Shaping a minibinder against a bacterial acetyltransferase

Our target was an acetyltransferase from Escherichia coli, possibly a single domain of it, and the binder was a helical protein of 90 residues.

Target sequence: LPGTIISNGVKIGFATEIKNAVIEAEATIGPQCFIADSVVANQAYLGAQVRTSNHRLDEQPVSVRTPEGIIATGCDKLGCYIGKRSRLGVQVIILPGRIISPNTQLGPRVIVERNLPSGTYSLRQELIRTGD

Starting binder: DRERKEARAQAMKAMFYAAAILMQLDDDDDFEDFKPKLLNMFKKIRKVMKGLDDGNVDSYKELQKAMKELKKLLRELKKDKSELLDFFLQ

Modelled complex:
């Protein structure tokens, strides 16, 4: 786990890659995740195949949006902040530099494209039976 | 080296905490004086991260100074926001 700080009580699932990250106490990270250049705060739960993106496709440094403006970090690679006690469903994707507030629940396959205040977010889905 | 990578991780964590606290204070006029201070901390920590990446040994001192200042700012938040601080502090 290069460049990574792991605190007590952390559980990491099979085949998960973690690098340049801070994983705080009692966090659970599911199998087959990619967690890079990110903070996973206390007691956060990440489902299987949660993936952080730490690099912009346009090669520009990562920026972080705040209420006071967009701040250039100067970092070519920077993932996200996953807040305390947040629970992320399987296959959630987080774009570079995003902040997920504490106590936030994300349903499966949510793509985090902006900072998320505390709350529950899910995708609307409709299953249509078209055959037997 | 290991020491530099751990210092960088601590700086990254502090930077995200400052940004996340700004996000929580967005709609609260009682904390308008804190917003510029948190932005300044974000910028200072950004410079520390760059210095660590460049191998600048002074950056370890600057990280300690920035962490001290951030802790002072967090203690200055009003008592009625102590639950907010508990969300971000261990």
């Amino acid at each position: 786990l290069p460049g990574t700080i792991i605190s007590n009580g952390v559980k990491i699932g099979f085949a998960t890659e973690i690098k340049n990250a801070v994983i705080e106490a009692e966090a659970t990270i599911g199998p087959q995740c990619f967690i890079a250049d990110s903070v996973v705060a206390n007691q956060a739960y990440l489902g299987a195949q949660v993936r952080t993106s730490n690099h912009r496709l346009d090669e520009q440094p990562v920026s972080v949006r705040t209420p006071e403006g967009i701040i250039a970090t100067g970092c070519d690679k920077l993932g996200c902040y996953i807040g305390k006690r947040s629970r992320l469903g399987v296959q959630v994707i987080i774009l570079p530099g995003r902040i997920i507030s504490p106590n936030t629940q994300l349903g499966p396959r949510v793509i985090v494209e902006r900072n998320l205040p505390s709350g529950t977010y899910s995708l609307r889905q409709e299953l249509i039976r078209t055959g037997d | 080296d290991r020491e530099r990578k751990e210092a960088r991780a601590q700086a990254m964590k502090a930077m995200f905490y400052a940004a996340a606290i700004l996000m929580q204070l967005d709609d609260d006029d009682d904390f308008e004086d804190f917003k510029p201070k948190l932005l300044n901390m974000f910028k200072k920590i950004r410079k520390v991260m760059k210095g660590l990446d460049d191998g600048n040994v002074d950056s370890y001192k600057e990280l300690q100074k920035a962490m001290k200042e951030l802790k002072k700012l967090l203690r200055e938040l009003k008592k009625d926001k102590s639950e907010l601080l508990d969300f971000f502090l261990q």

The site was mostly loops. The binder's first helix ran from the target's Ile5 across Val39, Leu78, Tyr81 and Ile99, its second met the strands carrying Val64 and Ile71, and its fourth reached Lys84 and Pro102. Nothing here was measured: all structures and binding effects were computational predictions. Each round made substitutions in the best binder so far, the parent sequence.

Round one tried A9I, F16I, D86E and F87E. Ala9 had rested on the target's Ile5, and Phe16 among its Val39, Leu78, Tyr81 and Ile99, while Asp86 and Phe87 met its Lys84 and Pro102, respectively. For this mutant, predicted binding was greatly diminished. No reliable complex emerged. Losing two aromatic rings may have cost too much packing.

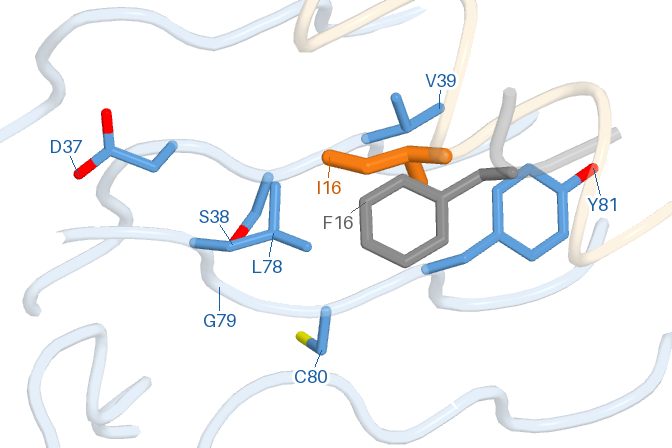
F16I near the target's Val39, Leu78 and Tyr81, with the old side chain gray, the new one orange and target residues blue. These views use one predicted model apiece and draw its polar contacts as dashes; the text goes by what most predictions agree on, which may be fewer bonds.

Round two made A19L and D27K. Ala19 had only grazed the target's Val64, Thr66 and Ile99, and Asp27 had no lasting contact. From what the model said, the pair likely enhanced binding, and it became the parent sequence. Leu19 settled against the target's Val64, which the binder's Phe42 released, while Lys27 remained free. The larger hydrophobic side chain plausibly filled a gap, though it was not tested alone.

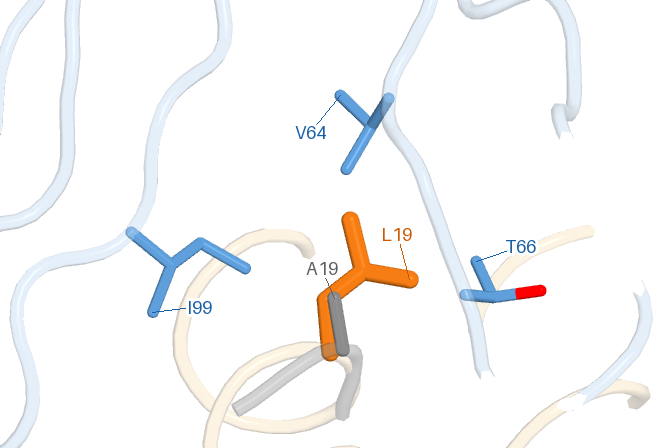
A19L with the target's Val64, Thr66 and Ile99.

Round three brought R8L and F88W, at residues that brushed the target's Cys75 and Lys84, respectively. Predicted affinity afterward was sharply reduced. Neither new side chain held a contact, and such small losses did not explain the drop.

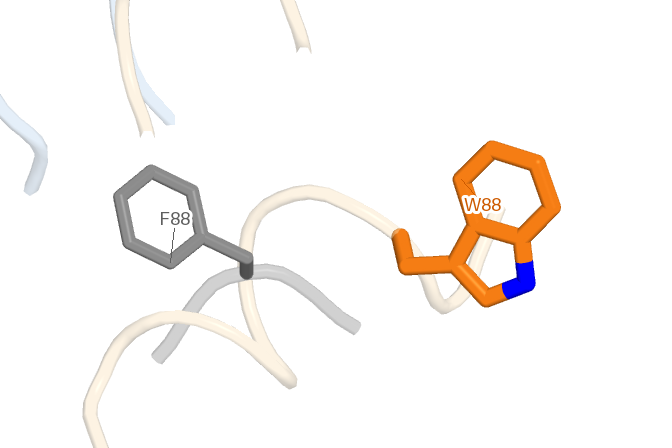
F88W, with the old binder laid onto the new pose and no target residue near enough to draw.

Round four combined F16E, L19F, F88Y and Q90M. Phe16 had occupied the target's hydrophobic patch and Leu19 its Val64, while Phe88 and Gln90 skimmed its Lys84. Once these were made, the modelled interaction was badly undermined, with no dependable placement. Burying a carboxylate where Phe16 had been was one likely cost.

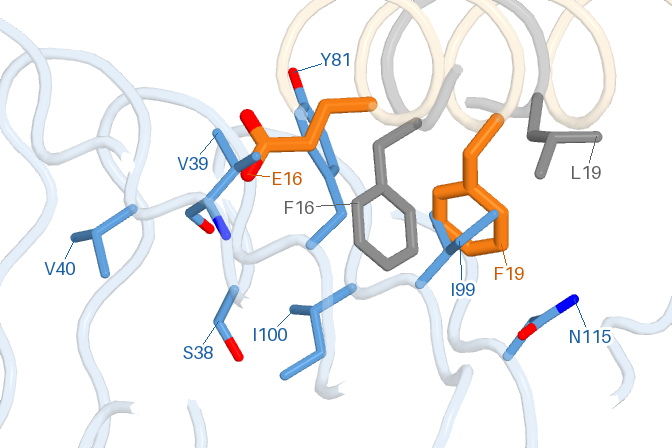
F16E and L19F laid onto the earlier design's pose, near the target's Val39, Tyr81 and Ile99.

Round five introduced E6R, Y17R, M23D and L39F. Glu6 and Tyr17 had lightly touched the target's Ile5 and Tyr81, respectively; Met23 lay against its Ile99 and Asn115, and Leu39 against its Glu68. The mutant's predicted binding was enhanced, and it took over as the parent sequence. Arg6 now leaned on the target's Ile5, Asp23 hydrogen-bonded to its Asn115, and Phe39 met its Ile71, as did the binder's Leu19. Arg17 made no stable contact. A polar partner for the amide and more hydrophobic cover for the strand may both have helped.

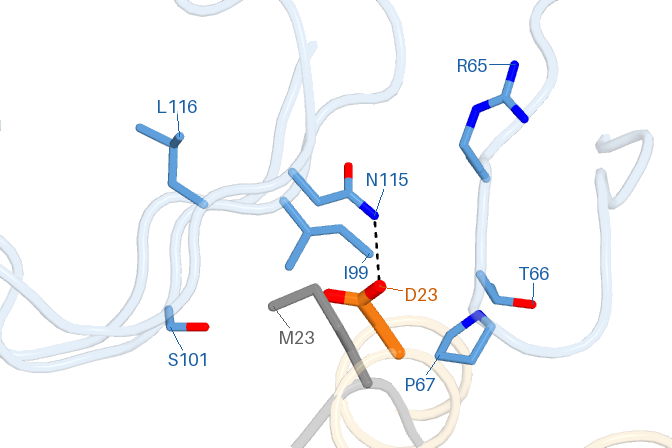
M23D among the target's Pro67, Ile99 and Asn115.

Round six tested M12L and L22I. Met12 had spanned the target's Ala21, Asp37, Ser38 and Val39, and Leu22 just reached its Thr66, Pro67 and Ile71. The model said these likely diminished binding. Ile22 gained packing, but Leu12 lost the target's Ala21, and the binder's Lys13 and Met15 each shed a contact. Branched leucine perhaps fitted less well than long, flexible methionine.

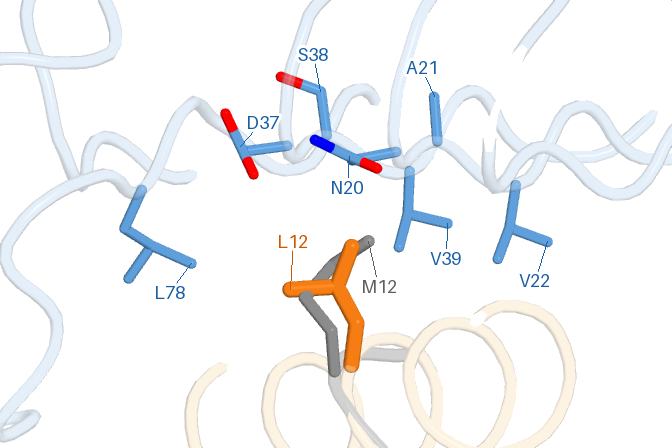
M12L beside the target's Ala21, Asp37, Ser38 and Val39.

Round seven made R46K and E76D. Arg46 had hydrogen-bonded to the backbone of the target's Ala72 and lain against its Thr73; Glu76 had no regular partner. Computed affinity was essentially unchanged, and the parent sequence stayed. Lys46 kept both interactions, suggesting that either long, basic donor would serve, and Asp76 remained unengaged.

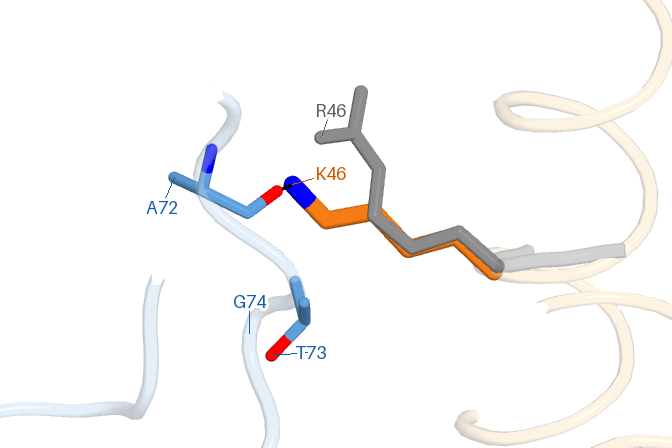
R46K with the target's Ala72, Thr73 and Gly74.

Round eight tried K5R, Q10E, M15Q and F87R. In order, the old residues had contacted the target's Gly3, its Ile5, its Thr73 and Leu78, and its Lys84, Pro102 and Asn103. With these in place, the predicted interaction was severely weakened. The binder shifted: Arg5 moved onto the target's Ile5, Glu10 let go, and Gln15 and Arg87 kept only glancing contact. Polar side chains probably replaced the hydrophobic packing poorly.

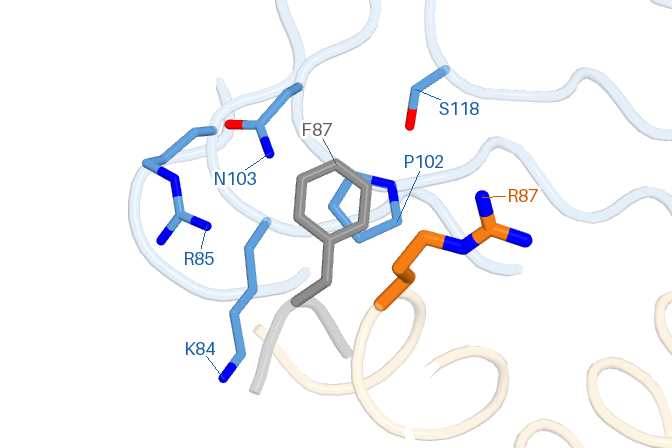
F87R near the target's Lys84, Pro102 and Asn103.

Round nine paired R6L with M49S. Arg6 had rested on the target's Ile5, and Met49 grazed its Cys75. This mutant's computed binding was diminished. Leu6 only skimmed the target's Ile5, Ser49 lost touch, and the binder's Met15 left the target's Thr73 and Leu78. Leucine may have lacked arginine's reach, although either substitution could have been responsible.

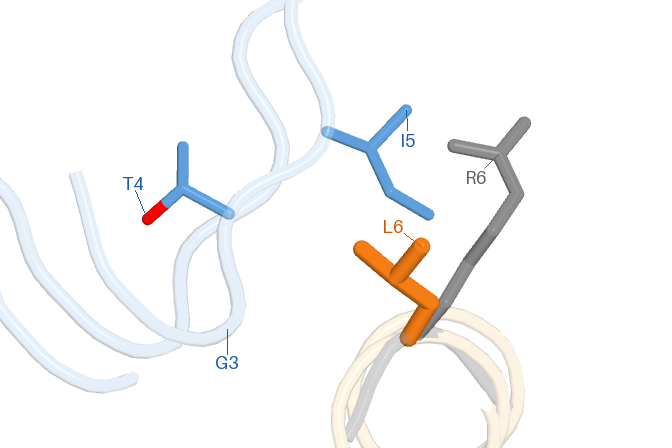
R6L beside the target's Gly3, Thr4 and Ile5.

Round ten made L19E and F87Y. Leu19 had bridged the target's Val64 and Ile71, and Phe87 sat against its Pro102 and Asn103. According to the model, binding was likely much diminished. The binder moved, leaving Glu19 against the target's Val64 and Ile99, and Tyr87 against only its Pro102. A charge between hydrophobic side chains seemed the likelier problem.

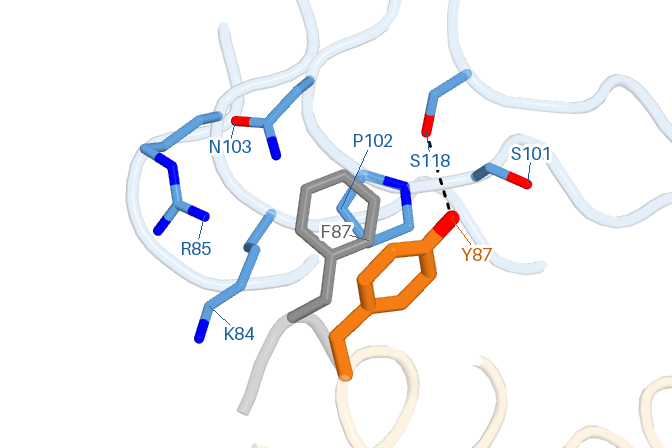
F87Y with the target's Lys84, Pro102, Asn103 and Ser118.

Round eleven combined L19A, Q24E, K27Y and Q90M. Apart from Leu19 on the target's Val64 and Ile71, the old residues made only faint contact, with its Ser101, Pro67, Asn42 and Lys84. Predicted affinity fell steeply. Ala19 scarcely reached the strand, and neither Tyr27 on the target's Pro117 nor new salt bridges elsewhere compensated. Shrinking the leucine probably reopened a gap.

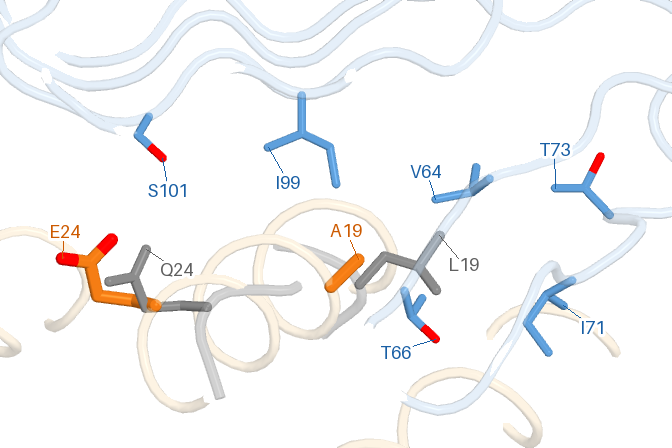
L19A and Q24E with the target's Val64, Ile71, Ile99 and Ser101.

Round twelve brought R6E, L19A, A20P and F88L. Arg6 had touched the target's Ile5, Leu19 its Val64 and Ile71, Ala20 its Tyr81 and Ile99, and Phe88 its Pro102. Once these were made, the computed interaction was deeply undermined, and no trustworthy complex remained. Besides the lost leucine, a proline, which cannot donate a backbone hydrogen bond, may have distorted the first helix.

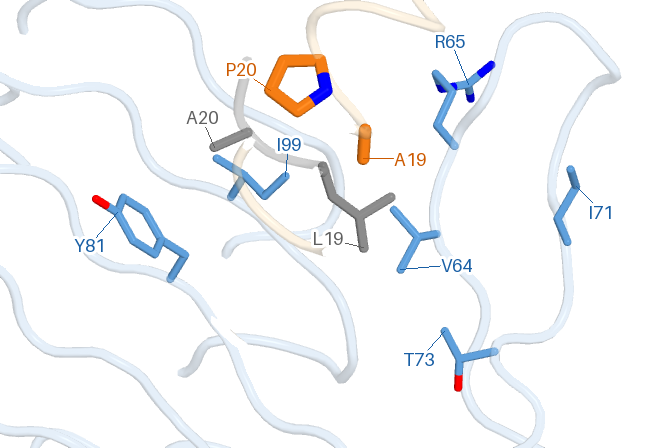
L19A and A20P near the target's Val64, Ile71, Tyr81 and Ile99.

Round thirteen tested L22A and D86N. Leu22 had brushed the target's Thr66, Pro67 and Ile71, and the backbone of Asp86 hydrogen-bonded to its Lys84. The mutant's predicted binding was greatly diminished. Asn86 kept that bond and Ala22 met the target's Pro67, but the binder's Met12, Met15 and Leu19 each lost a contact. Leu22 may have helped seat the helix, or the aspartate's charge may have mattered near the target's Lys84 and Arg85.

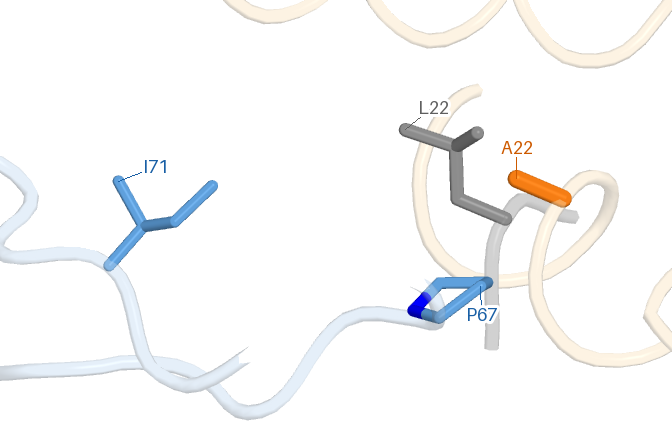
L22A with the target's Pro67 and Ile71.

Round fourteen made K13Q, F87Y, F88I and Q90N. Lys13 had formed a salt bridge with the target's Glu24, both phenylalanines lay on its Pro102, and Gln90 skimmed its Lys84. The model said these likely had little effect on binding, so the parent sequence stood. Gln13 hydrogen-bonded to the target's Glu24, and the backbone of Asn90 to its Lys84. Tyr87 kept the ring's packing and added hydrogen bonds to the target's Ser118 and Pro102 backbone, perhaps offsetting the looser Ile88. This tolerance of tyrosine pointed further toward L19E as the trouble in round ten.

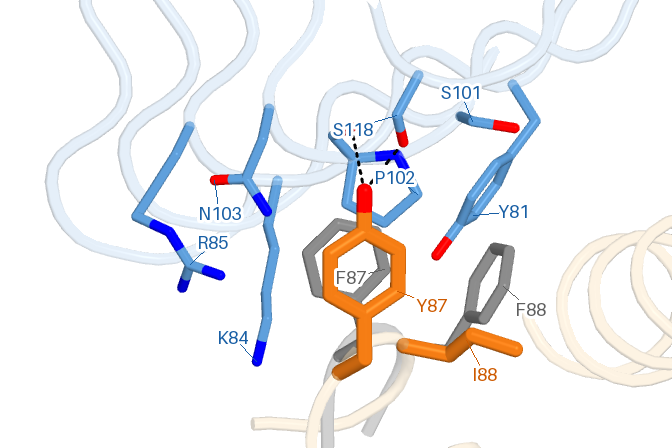
F87Y and F88I near the target's Lys84, Pro102, Asn103 and Ser118.

Round fifteen tried R6K and L89I. Arg6 had leaned on the target's Ile5, and the backbone of Leu89 bonded to its Lys84. Predicted affinity was about the same, and the parent sequence was kept. Both contacts faded, but the binder's Asp86 gained a salt bridge with the target's Arg85, which may have balanced them.

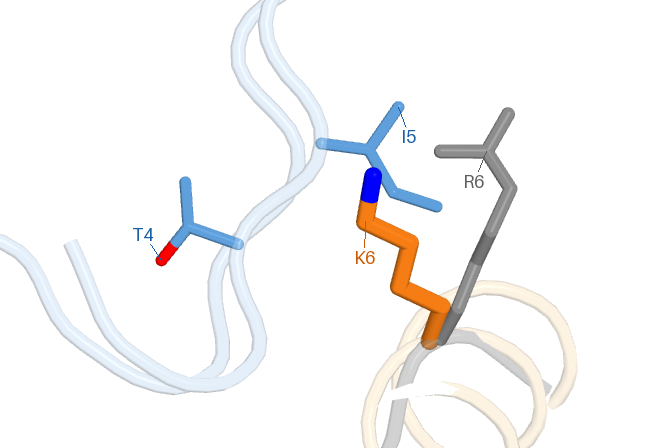
R6K beside the target's Thr4 and Ile5.

Round sixteen combined K5S, L19V, K35R and R46E. Lys5 had touched the target's Gly3 and Leu19 its Val64 and Ile71; Lys35 paired with its Glu68, and Arg46 with its Ala72 backbone. After these substitutions, the modelled interaction was heavily undermined. Ser5 and Arg35 barely made contact, Val19 missed the target's Ile71, and Glu46 could not donate the hydrogen bond. These losses probably added up.

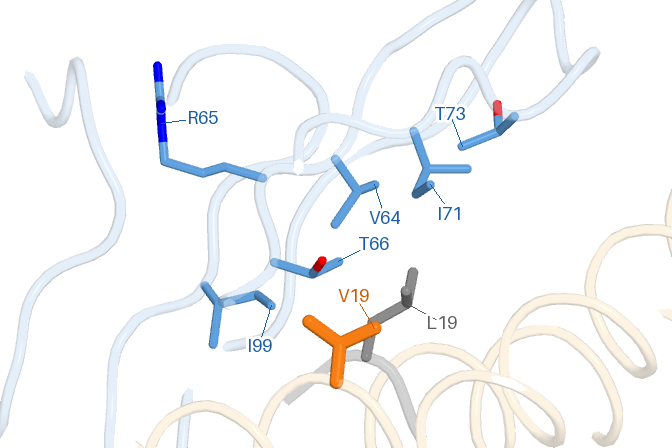
L19V among the target's Val64, Thr66, Ile71 and Ile99.

Round seventeen made A9R, F16M, L19Q and F42I. Ala9 had sat on the target's Ile5 and Phe16 in its hydrophobic patch, while Leu19 and Phe42 shared its Ile71. For this mutant, computed binding was drastically diminished, with no credible arrangement of the pair. Crowding at position 9 and poorer hydrophobic packing at the others were plausible causes.

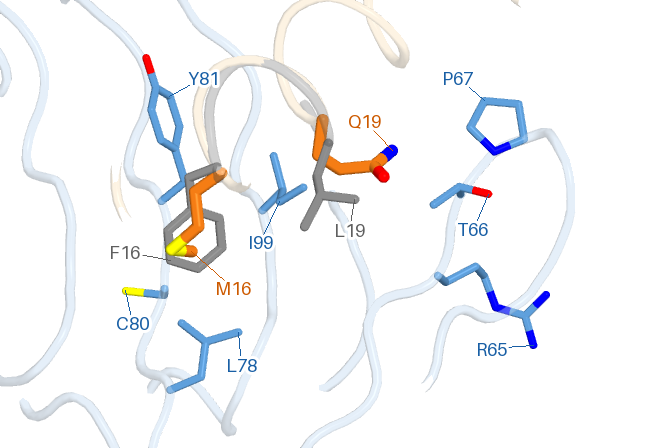
F16M and L19Q near the target's Thr66, Leu78, Tyr81 and Ile99.

The best design was therefore that of round five, carrying E6R, Y17R, A19L, M23D, D27K and L39F. Its interface was confidently modelled, and it was predicted to bind better than the start.

Final binder: DRERKRARAQAMKAMFRALAILDQLDKDDDFEDFKPKLFNMFKKIRKVMKGLDDGNVDSYKELQKAMKELKKLLRELKKDKSELLDFFLQ

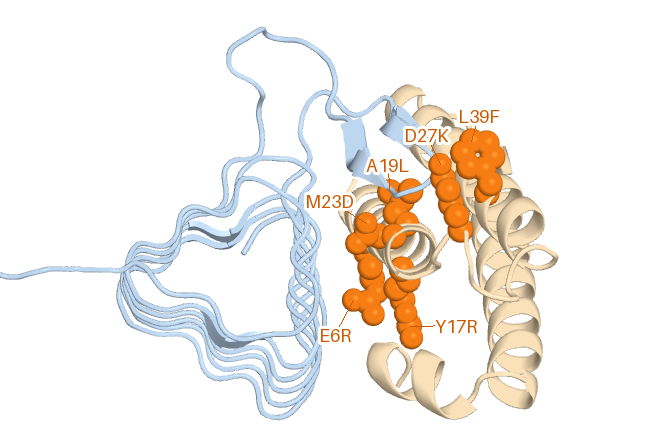
The whole final complex, with the target pale blue, the binder pale orange and side chains that differ from the start as orange spheres.

So what did this target want? The predictions favored a hydrophobic face on the binder's first helix: Phe16 in the patch formed by the target's Val39, Leu78, Tyr81 and Ile99, and Leu19 across its Val64 and Ile71. Every variant that replaced either fared far worse, though always with other substitutions present. Around them, the favored binder had methionines at 12 and 15, alanines at 9 and 20, leucine at 22, and phenylalanines at 39 and 42 covering the target's Ile71.

At the rim, the predictions favored matched partners on the binder: arginine or lysine at 6 and 46, lysine or glutamine at 13 for the target's Glu24, Asp23 for its Asn115, Lys35 for its Glu68, and phenylalanine or tyrosine at 87 on its Pro102. They argued against charged or polar residues on the hydrophobic face, proline within the first helix, and a smaller or bulkier replacement for Leu19.